The target is a DUF982 domain-containing protein from Phyllobacteriaceae, possibly a single domain of it: MAGEAAVQFSVSVWVRDGEIGVSPISTVEEALAFIKEWPVDKRGPLYFVASNSLESAVSKSIAADEARARFMDFCDEAGVLAEGRIAL

The starting design is a 68-residue minibinder: SEEREKKDLKRFKRYLRSLKKELEENKDNPKARKIYEKLIQDYLQALKQYRALVKELKEERKRKKEKQ

Here is the predicted structure of the unmutated complex.
């Protein structure tokens, strides 16, 4: 991405990437890239909330951590929120 | 499926109610108010996008049946 202003989350979100892998998502840009690949026929309403909120964070209309909360809501709905050391 | 859509819409209503509560609780904080107003706008647009997707998927299913 050409954008230099990666908007950092204060705490990473750990997501499942495949059957056995987990990856940290630490920025709004990383979260957008992850969500962009989500299959169209599996997109629920929280997908769109997360997508819109993440774009609002890119434009600085809301804080990165507000978008993080919406992204976590999507990840939970989608079943990809990993219980790492940061998830209680 | 119809059960999943019902569950998703119930979750939507819960979140919208929560955002409106946060907006009311933060009325005296202009920065917080602006954030919650934006989140409510994003949420309402998301509902519109979701309903449009559901409609398109149903129409696509019809088109596939007619091709058989």

The site is mostly helical. The target's P45, L46, F48 and V49 form a hydrophobic patch, with polar N52, S53 and S56 further along, S61 and I62 in a loop, and charged E66, R70, D73, D76 and E77 alongside. The binder's first helix sets F12 against the patch and Y15 against target L46 and D73, while its second runs from K38 at the target's loop to L53 at target F48.

All structures and outcomes here are computed predictions; none comes from an experiment. Substitutions are always in the binder, and each mutant is built on and compared with the baseline, the best design so far.

## Mutant 1

With P30K+D42F+Y43L+Q45I, the modelled interface deteriorates sharply. Binder position 42 gives up hydrogen bonds to target N52 and S56 and instead lays a ring against S53 and I62. Leucine at 43 still meets target V49, position 45 only grazes the target, and 30 has no lasting contact. No single substitution can be blamed, and the starting design remains the baseline.

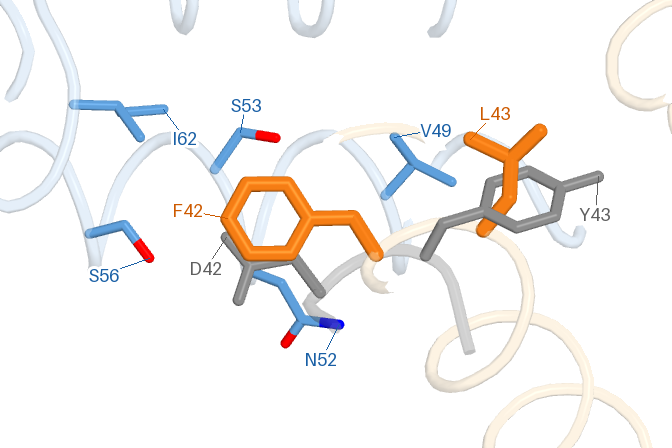
D42F and Y43L near target V49, N52, S53, S56 and I62, with old side chains gray, new ones orange and target residues blue. Dashes in these pictures mark polar contacts in a single prediction; the text goes by what most predictions agree on, which may be fewer bonds.

## Mutant 2

Q49M improves the modelled interface greatly. In the second helix, glutamine rests on target F48 and hydrogen-bonds to N52; methionine keeps only the F48 contact. Its flexible, nonpolar chain may suit the aromatic ring, but contacts also shift elsewhere, so the gain need not be local: binder R4 reaches target K42, binder K38 leaves the loop, and binder D42 disengages. Q49M enters the baseline.

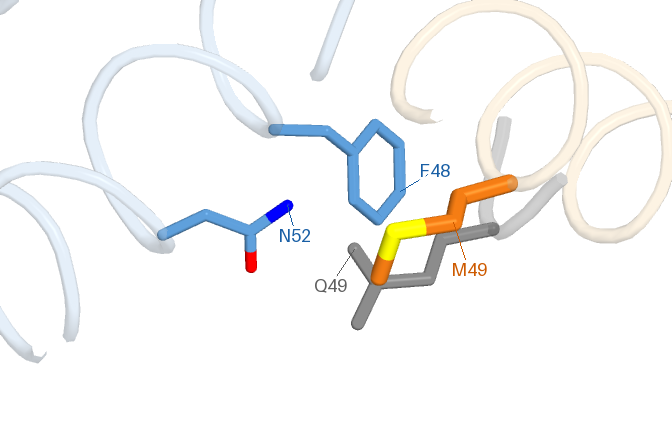
Q49M beside target F48 and N52.

## Mutant 3

R4Q+Y15K+Y43L+M49F causes a large deterioration, and the binder can no longer be placed reliably. In the baseline, binder Y15 hydrogen-bonds to target D76 and R85, and binder Y43 to target R70 and D73. Removing both tyrosines is a plausible cause, though the residues facing target K42 and F48 change too. Nothing is kept.

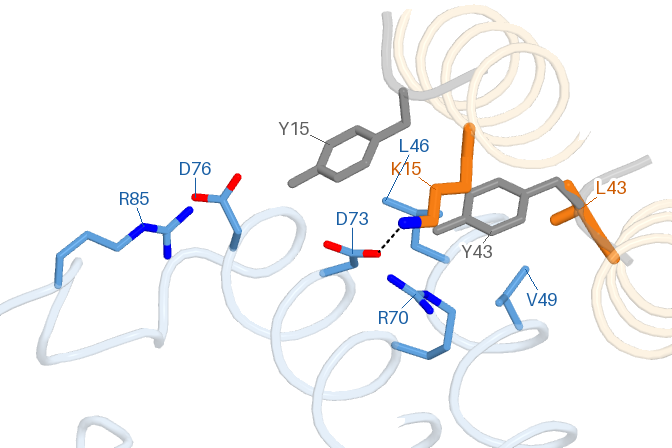
Y15K and Y43L with target L46, V49, R70, D73, D76 and R85.

## Mutant 4

Under F12I+R14H+Y43F+L53P, the modelled interface deteriorates severely, leaving no dependable binding geometry. The binder loses the F12 ring that covers target P45 and L46, and the hydrogen-bonding hydroxyl of Y43. Proline replaces a leucine touching target V40 and F48 and, lacking a backbone NH, may also disrupt the second helix. These effects cannot be separated, and the baseline stands.

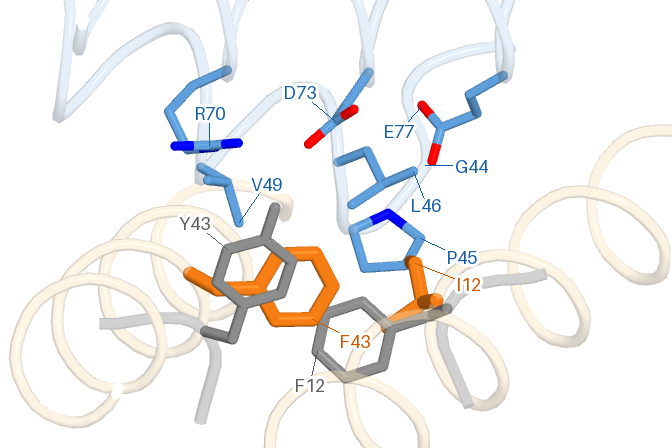
Y43F and F12I, overlaid on the baseline pose, near target P45, L46, V49, R70 and D73.

## Mutant 5

D42F alone leaves the modelled interface about as good as before. The aspartate has no stable partner in this baseline, whereas phenylalanine reaches target S53, S56 and I62, and binder K38 returns to the loop. Meanwhile, binder R11 loses its salt bridge to target D76, and binder Y43 lets go of target R70. Gains and losses may cancel, and the substitution is not adopted.

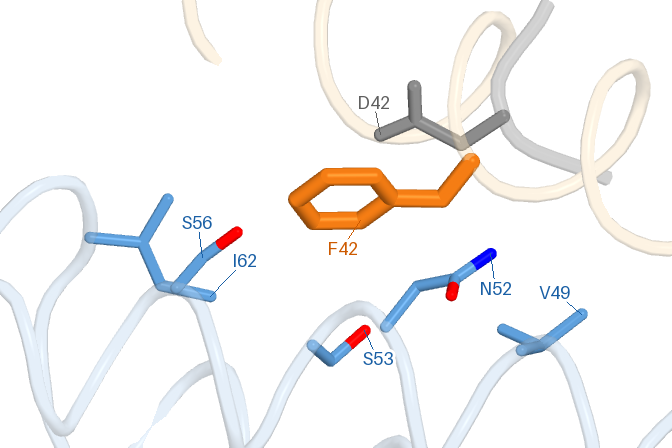
D42F among target V49, N52, S53, S56 and I62.

## Mutant 6

L47I makes the modelled interface deteriorate steeply, and the binder's placement becomes uncertain. Binder L47 has no persistent contact with the target, so contacts do not explain this. Isoleucine branches next to the backbone and might disturb the second helix or its fit against the first. Leucine stays.

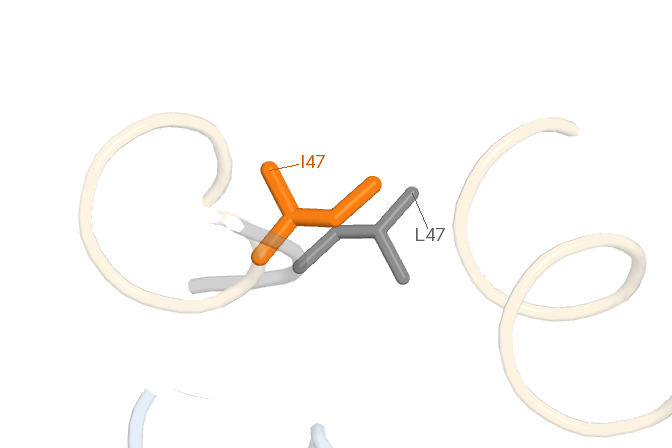
L47I, with no target residue near enough to draw.

## Mutant 7

Y15W brings a large deterioration, with no convincing model of the complex. The first-helix tyrosine lies against target L46 and D73 while hydrogen-bonding to D76 and R85. Tryptophan is also aromatic, but its bulkier ring system may fit poorly along this charged edge of the site. The baseline is unchanged.

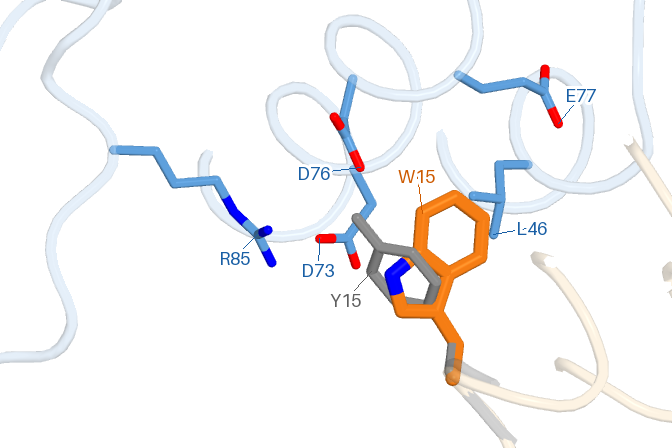
Y15W, overlaid on the baseline pose, near target L46, D73, D76, E77 and R85.

## Mutant 8

With D8N, the modelled interface holds level. Binder D8 sits against target G44 and close to the like-charged E77; neutral asparagine touches target P45 instead, while binder L53 loses target V40. Removing an apparent repulsion brings no net benefit, and the substitution is set aside.

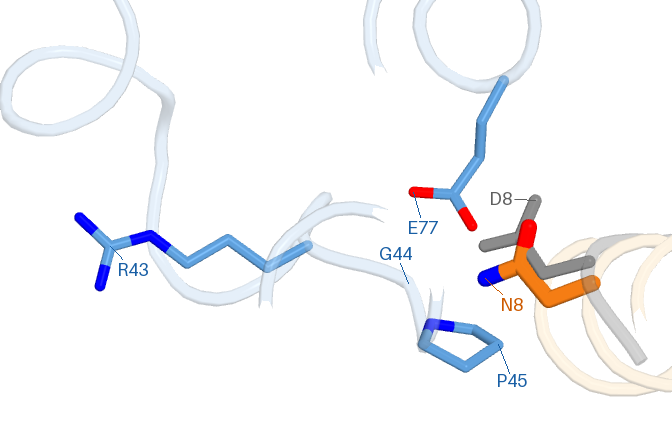
D8N near target R43, G44, P45 and E77.

## Mutant 9

Y15F+Y43F+Y50R+L57D makes the modelled interface deteriorate badly, and no trustworthy pose emerges. Binder positions 15 and 43 lose their hydroxyls. Arginine replaces the Y50 ring that spans target R43, G44, P45 and F48, and position 57 puts an acid where leucine meets the target's acidic D41. Any of these could hurt, and none is carried forward.

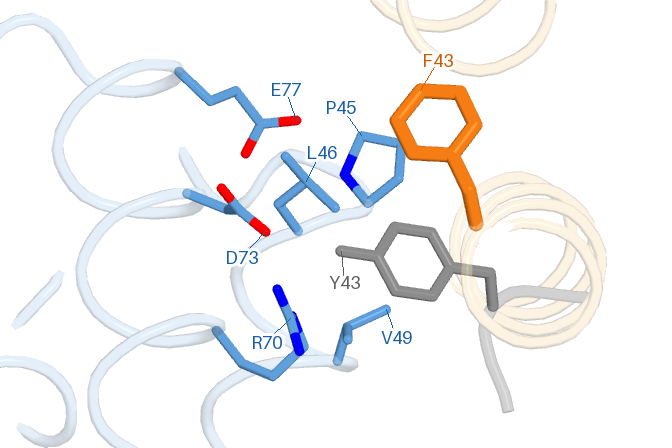
Y43F with target P45, L46, V49, R70, D73 and E77.

## Mutant 10

With Y15K+K34A+D42F+M49Q, the modelled interface improves. Lysine at 15 trades the tyrosine's hydrogen bonds for a salt bridge to target D73. The new F42 covers target N52, S53, S56 and I62, and nearby binder K38 hydrogen-bonds to the backbone of target S61. Glutamine returns at 49, keeping target F48 and restoring the bond to N52, while position 34 stays off the interface.

All four substitutions enter the baseline, undoing Q49M. D42F is neutral alone and Y15K also appears in the much poorer mutant 3, so their value probably depends on context, and the credit belongs to the set.

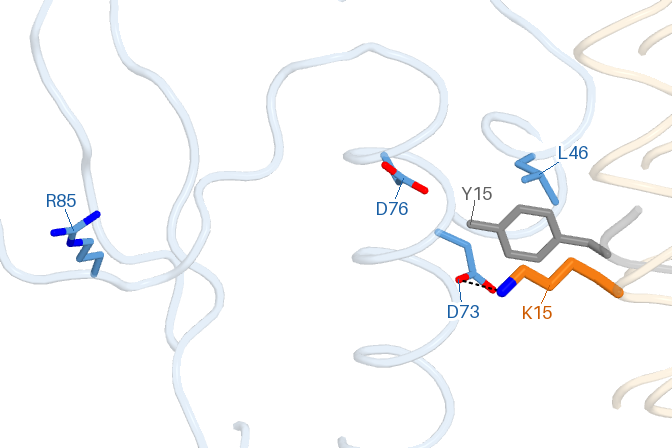
Y15K near target L46, D73, D76 and R85.

## Mutant 11

D8L makes no appreciable difference to the modelled interface. Leucine touches target P45 and E77 just as aspartate does, without the negative charge, and binder R4 gains a hydrogen bond to the backbone of target K42. Position 8 appears tolerant of quite different chemistry. The baseline keeps aspartate.

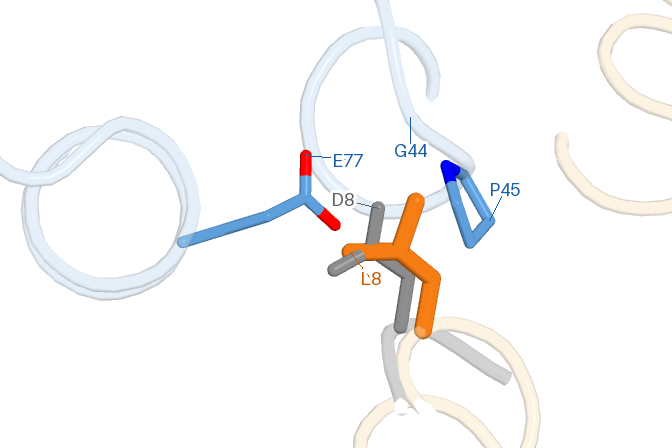
D8L beside target G44, P45 and E77.

## Mutant 12

After Y43L alone, the modelled interface deteriorates sharply. Both side chains touch target V49, so the direct contact says little. The losses lie elsewhere: binder F12 leaves target V49, binder K38 loses a hydrogen bond to target S61, and binder K15 sits less snugly on target D73 and nearer the positive R70. The tyrosine may help seat both helices on the site, and it is retained.

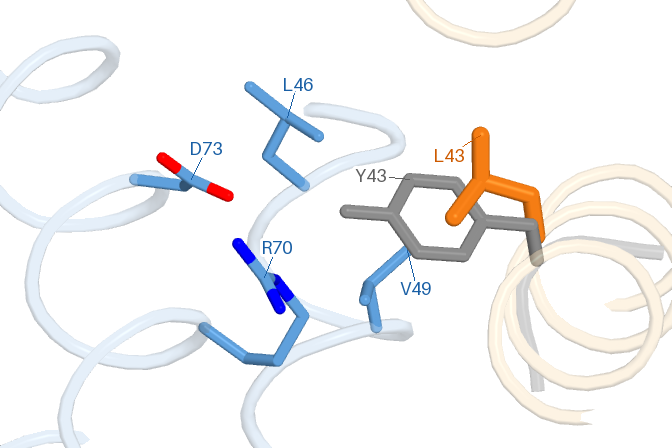
Y43L among target L46, V49, R70 and D73.

## Mutant 13

D8N+F12G+Y43L+A46G produces a severe deterioration. Glycine at 12 abandons target P45 and V49, and glycine at 46 only brushes the target's F48 and V49, where alanine sits closely. Asparagine at 8 keeps target P45. Glycines remove nonpolar surface and tend to loosen helices, but Y43L is very damaging alone, so their share is unknown. The mutant is dropped.

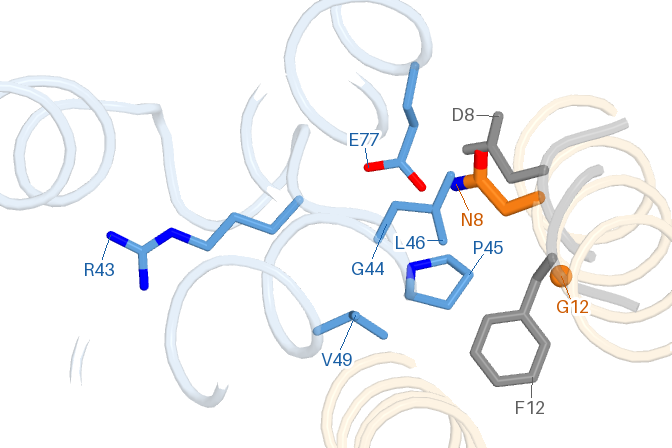
D8N and F12G near target G44, P45, L46, V49 and E77.

## Mutant 14

With L19I+K38D+L39M+F42H, the modelled interface deteriorates. The short, acidic D38 loses the lysine's hold on target S61 and I62, and the more polar H42 keeps none of the phenylalanine's contacts. Binder positions 19 and 39 also draw away from target R70. Release of the target's loop region is a likely contributor, and the baseline stays as it is.

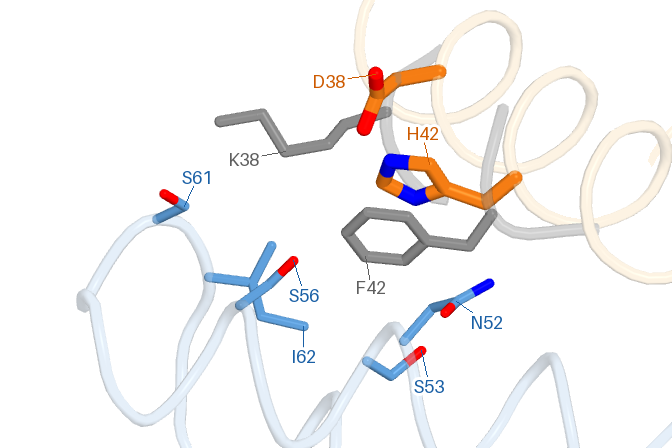
F42H and K38D with target N52, S53, S56, S61 and I62.

## Mutant 15

F12G+F42Q+A46G+K58R makes the modelled interface deteriorate heavily. The glycines again thin out contact with the hydrophobic patch, glutamine at 42 merely skims the target, and binder K15 loses its salt bridge to target D73. Position 58 has no regular partner before or after. Binder Y43 is intact here, which suggests it cannot compensate for lost packing around it. None of the substitutions is kept.

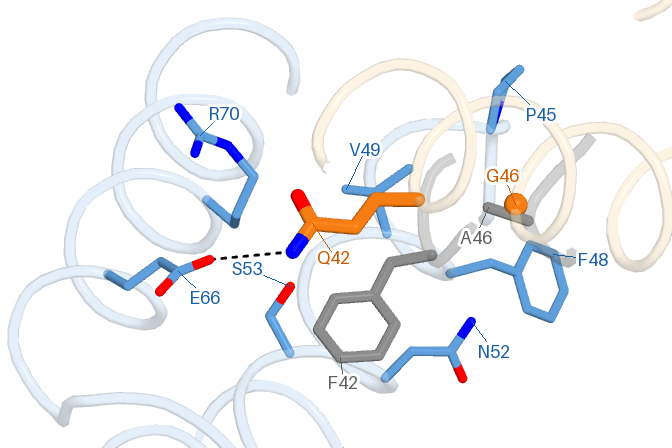
F42Q and A46G near target F48, V49, N52, S53, E66 and R70.

## Mutant 16

R4H+K38I+F42I+Y43N leads to a deterioration. Isoleucine at 38 still touches the target's loop but has no polar group for bonding to S61, and isoleucine at 42 misses target S56. Asparagine at 43 scarcely reaches target V49, while histidine at 4 loses the arginine's bond to the backbone of target E77. The cost may be spread across these losses, and the baseline holds.

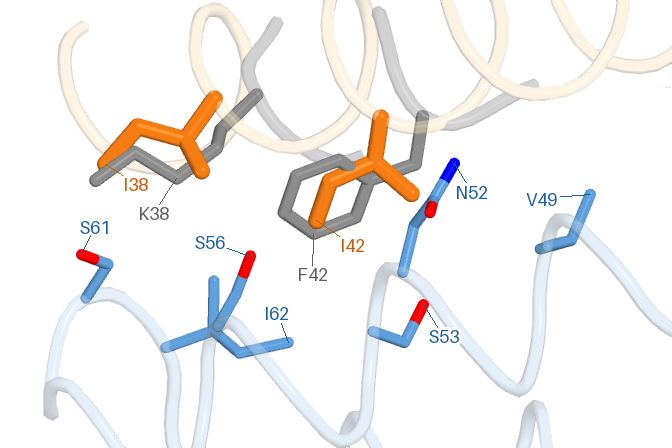
F42I and K38I beside target N52, S53, S56, S61 and I62.

## Mutant 17

With R4F+Y43Q+A46P+L57F, the modelled interface deteriorates drastically, and the binder finds no well-defined position. Proline lands within the second helix, just where alanine meets target F48 and V49, and may distort it. Losing the Y43 ring is another suspect, and the residues facing target E77 and D41 change as well. The set is discarded.

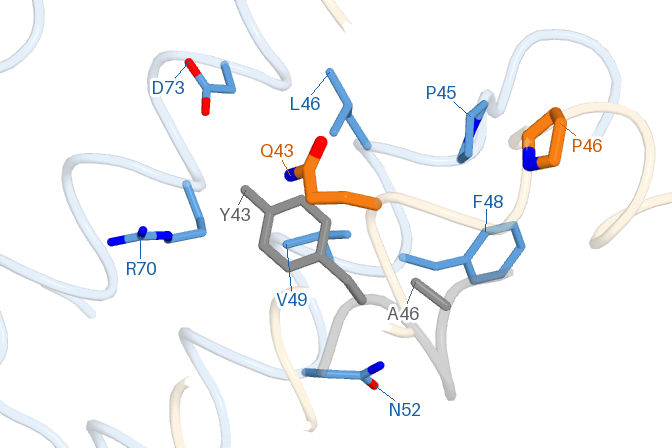
A46P and Y43Q, overlaid on the baseline pose, near target F48, V49, N52, R70 and D73.

## Mutant 18

D8N, now on the current baseline, leaves the modelled interface essentially unchanged. Asparagine keeps the aspartate's contacts with target P45 and E77 while removing the charge. As in mutants 8 and 11, the neighbouring acids seem to cost little, and aspartate remains.

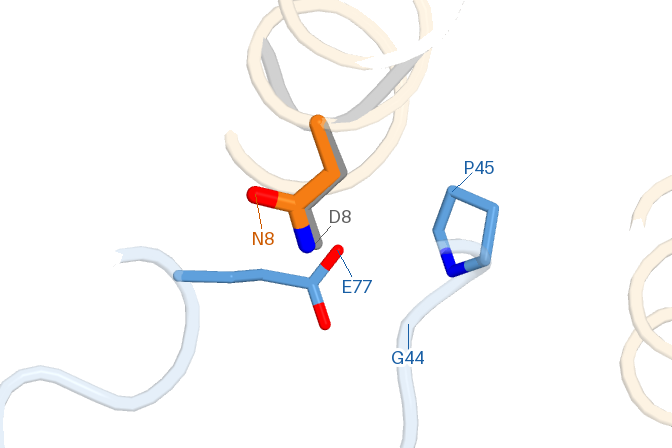
D8N beside target G44, P45 and E77.

## Mutant 19

Under R4F+L19I+L39I+Y43L, the modelled interface deteriorates. Binder position 4 loses its bond to target E77, position 19 loses a faint contact with target R70, and position 39 moves from target R70 to E66. As with Y43L alone, binder F12 leaves target V49 and binder K15 approaches target R70. The decline is milder than in mutant 12, for reasons the contacts do not settle, and the mutant is not kept.

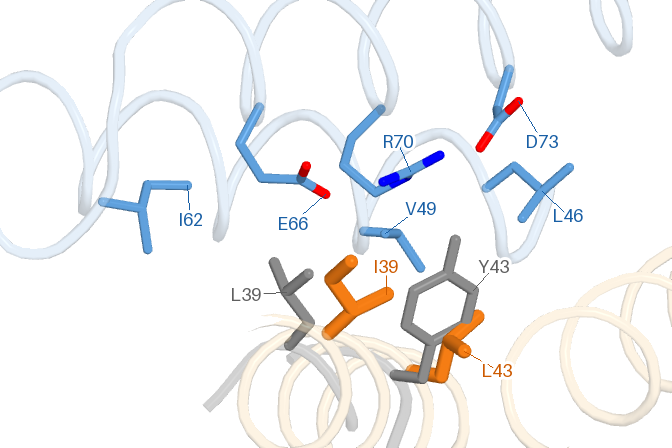
Y43L and L39I among target L46, V49, I62, E66, R70 and D73.

## What this target wants

The best design overall is mutant 10: SEEREKKDLKRFKRKLRSLKKELEENKDNPKARAIYEKLIQFYLQALKQYRALVKELKEERKRKKEKQ

It differs from the start by Y15K+K34A+D42F, and its modelled interface is greatly improved and confidently predicted.

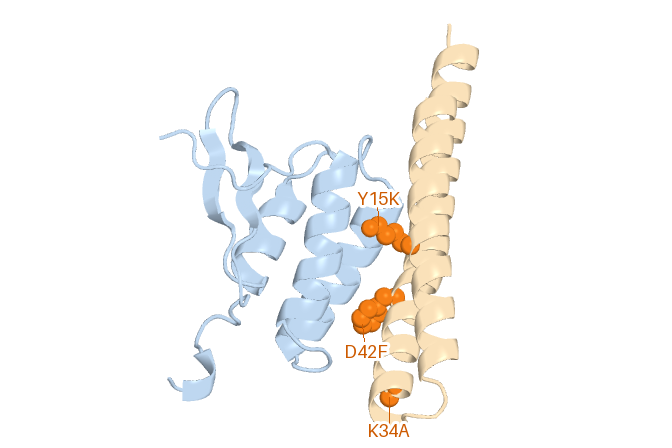
The final complex, with the target pale blue, the binder pale orange and the side chains changed by Y15K+K34A+D42F as orange spheres.

The predictions favor a binder that covers the target's P45, F48 and V49 with nonpolar surface, supplied here by F12, Y43, A46, Y50 and L53. Among these, the case for tyrosine at 43 is the most direct, since leucine alone is far poorer; the others change only in combinations. At binder position 49, methionine is strongly favored in the starting context, yet the best design uses glutamine, which meets both F48 and N52 on the target.

Around that core, the predictions favor a combination: lysine at 15 to pair with target D73, phenylalanine at 42 to cover target N52, S53, S56 and I62, and lysine at 38 to hydrogen-bond to target S61. Binder position 8 accepts aspartate, asparagine or leucine about equally.

They argue against tryptophan at 15 and isoleucine at 47, even though the latter replaces a leucine with no lasting target contact. Combinations that put glycine or proline into the contacting helices, or make position 42 polar again, are also disfavored.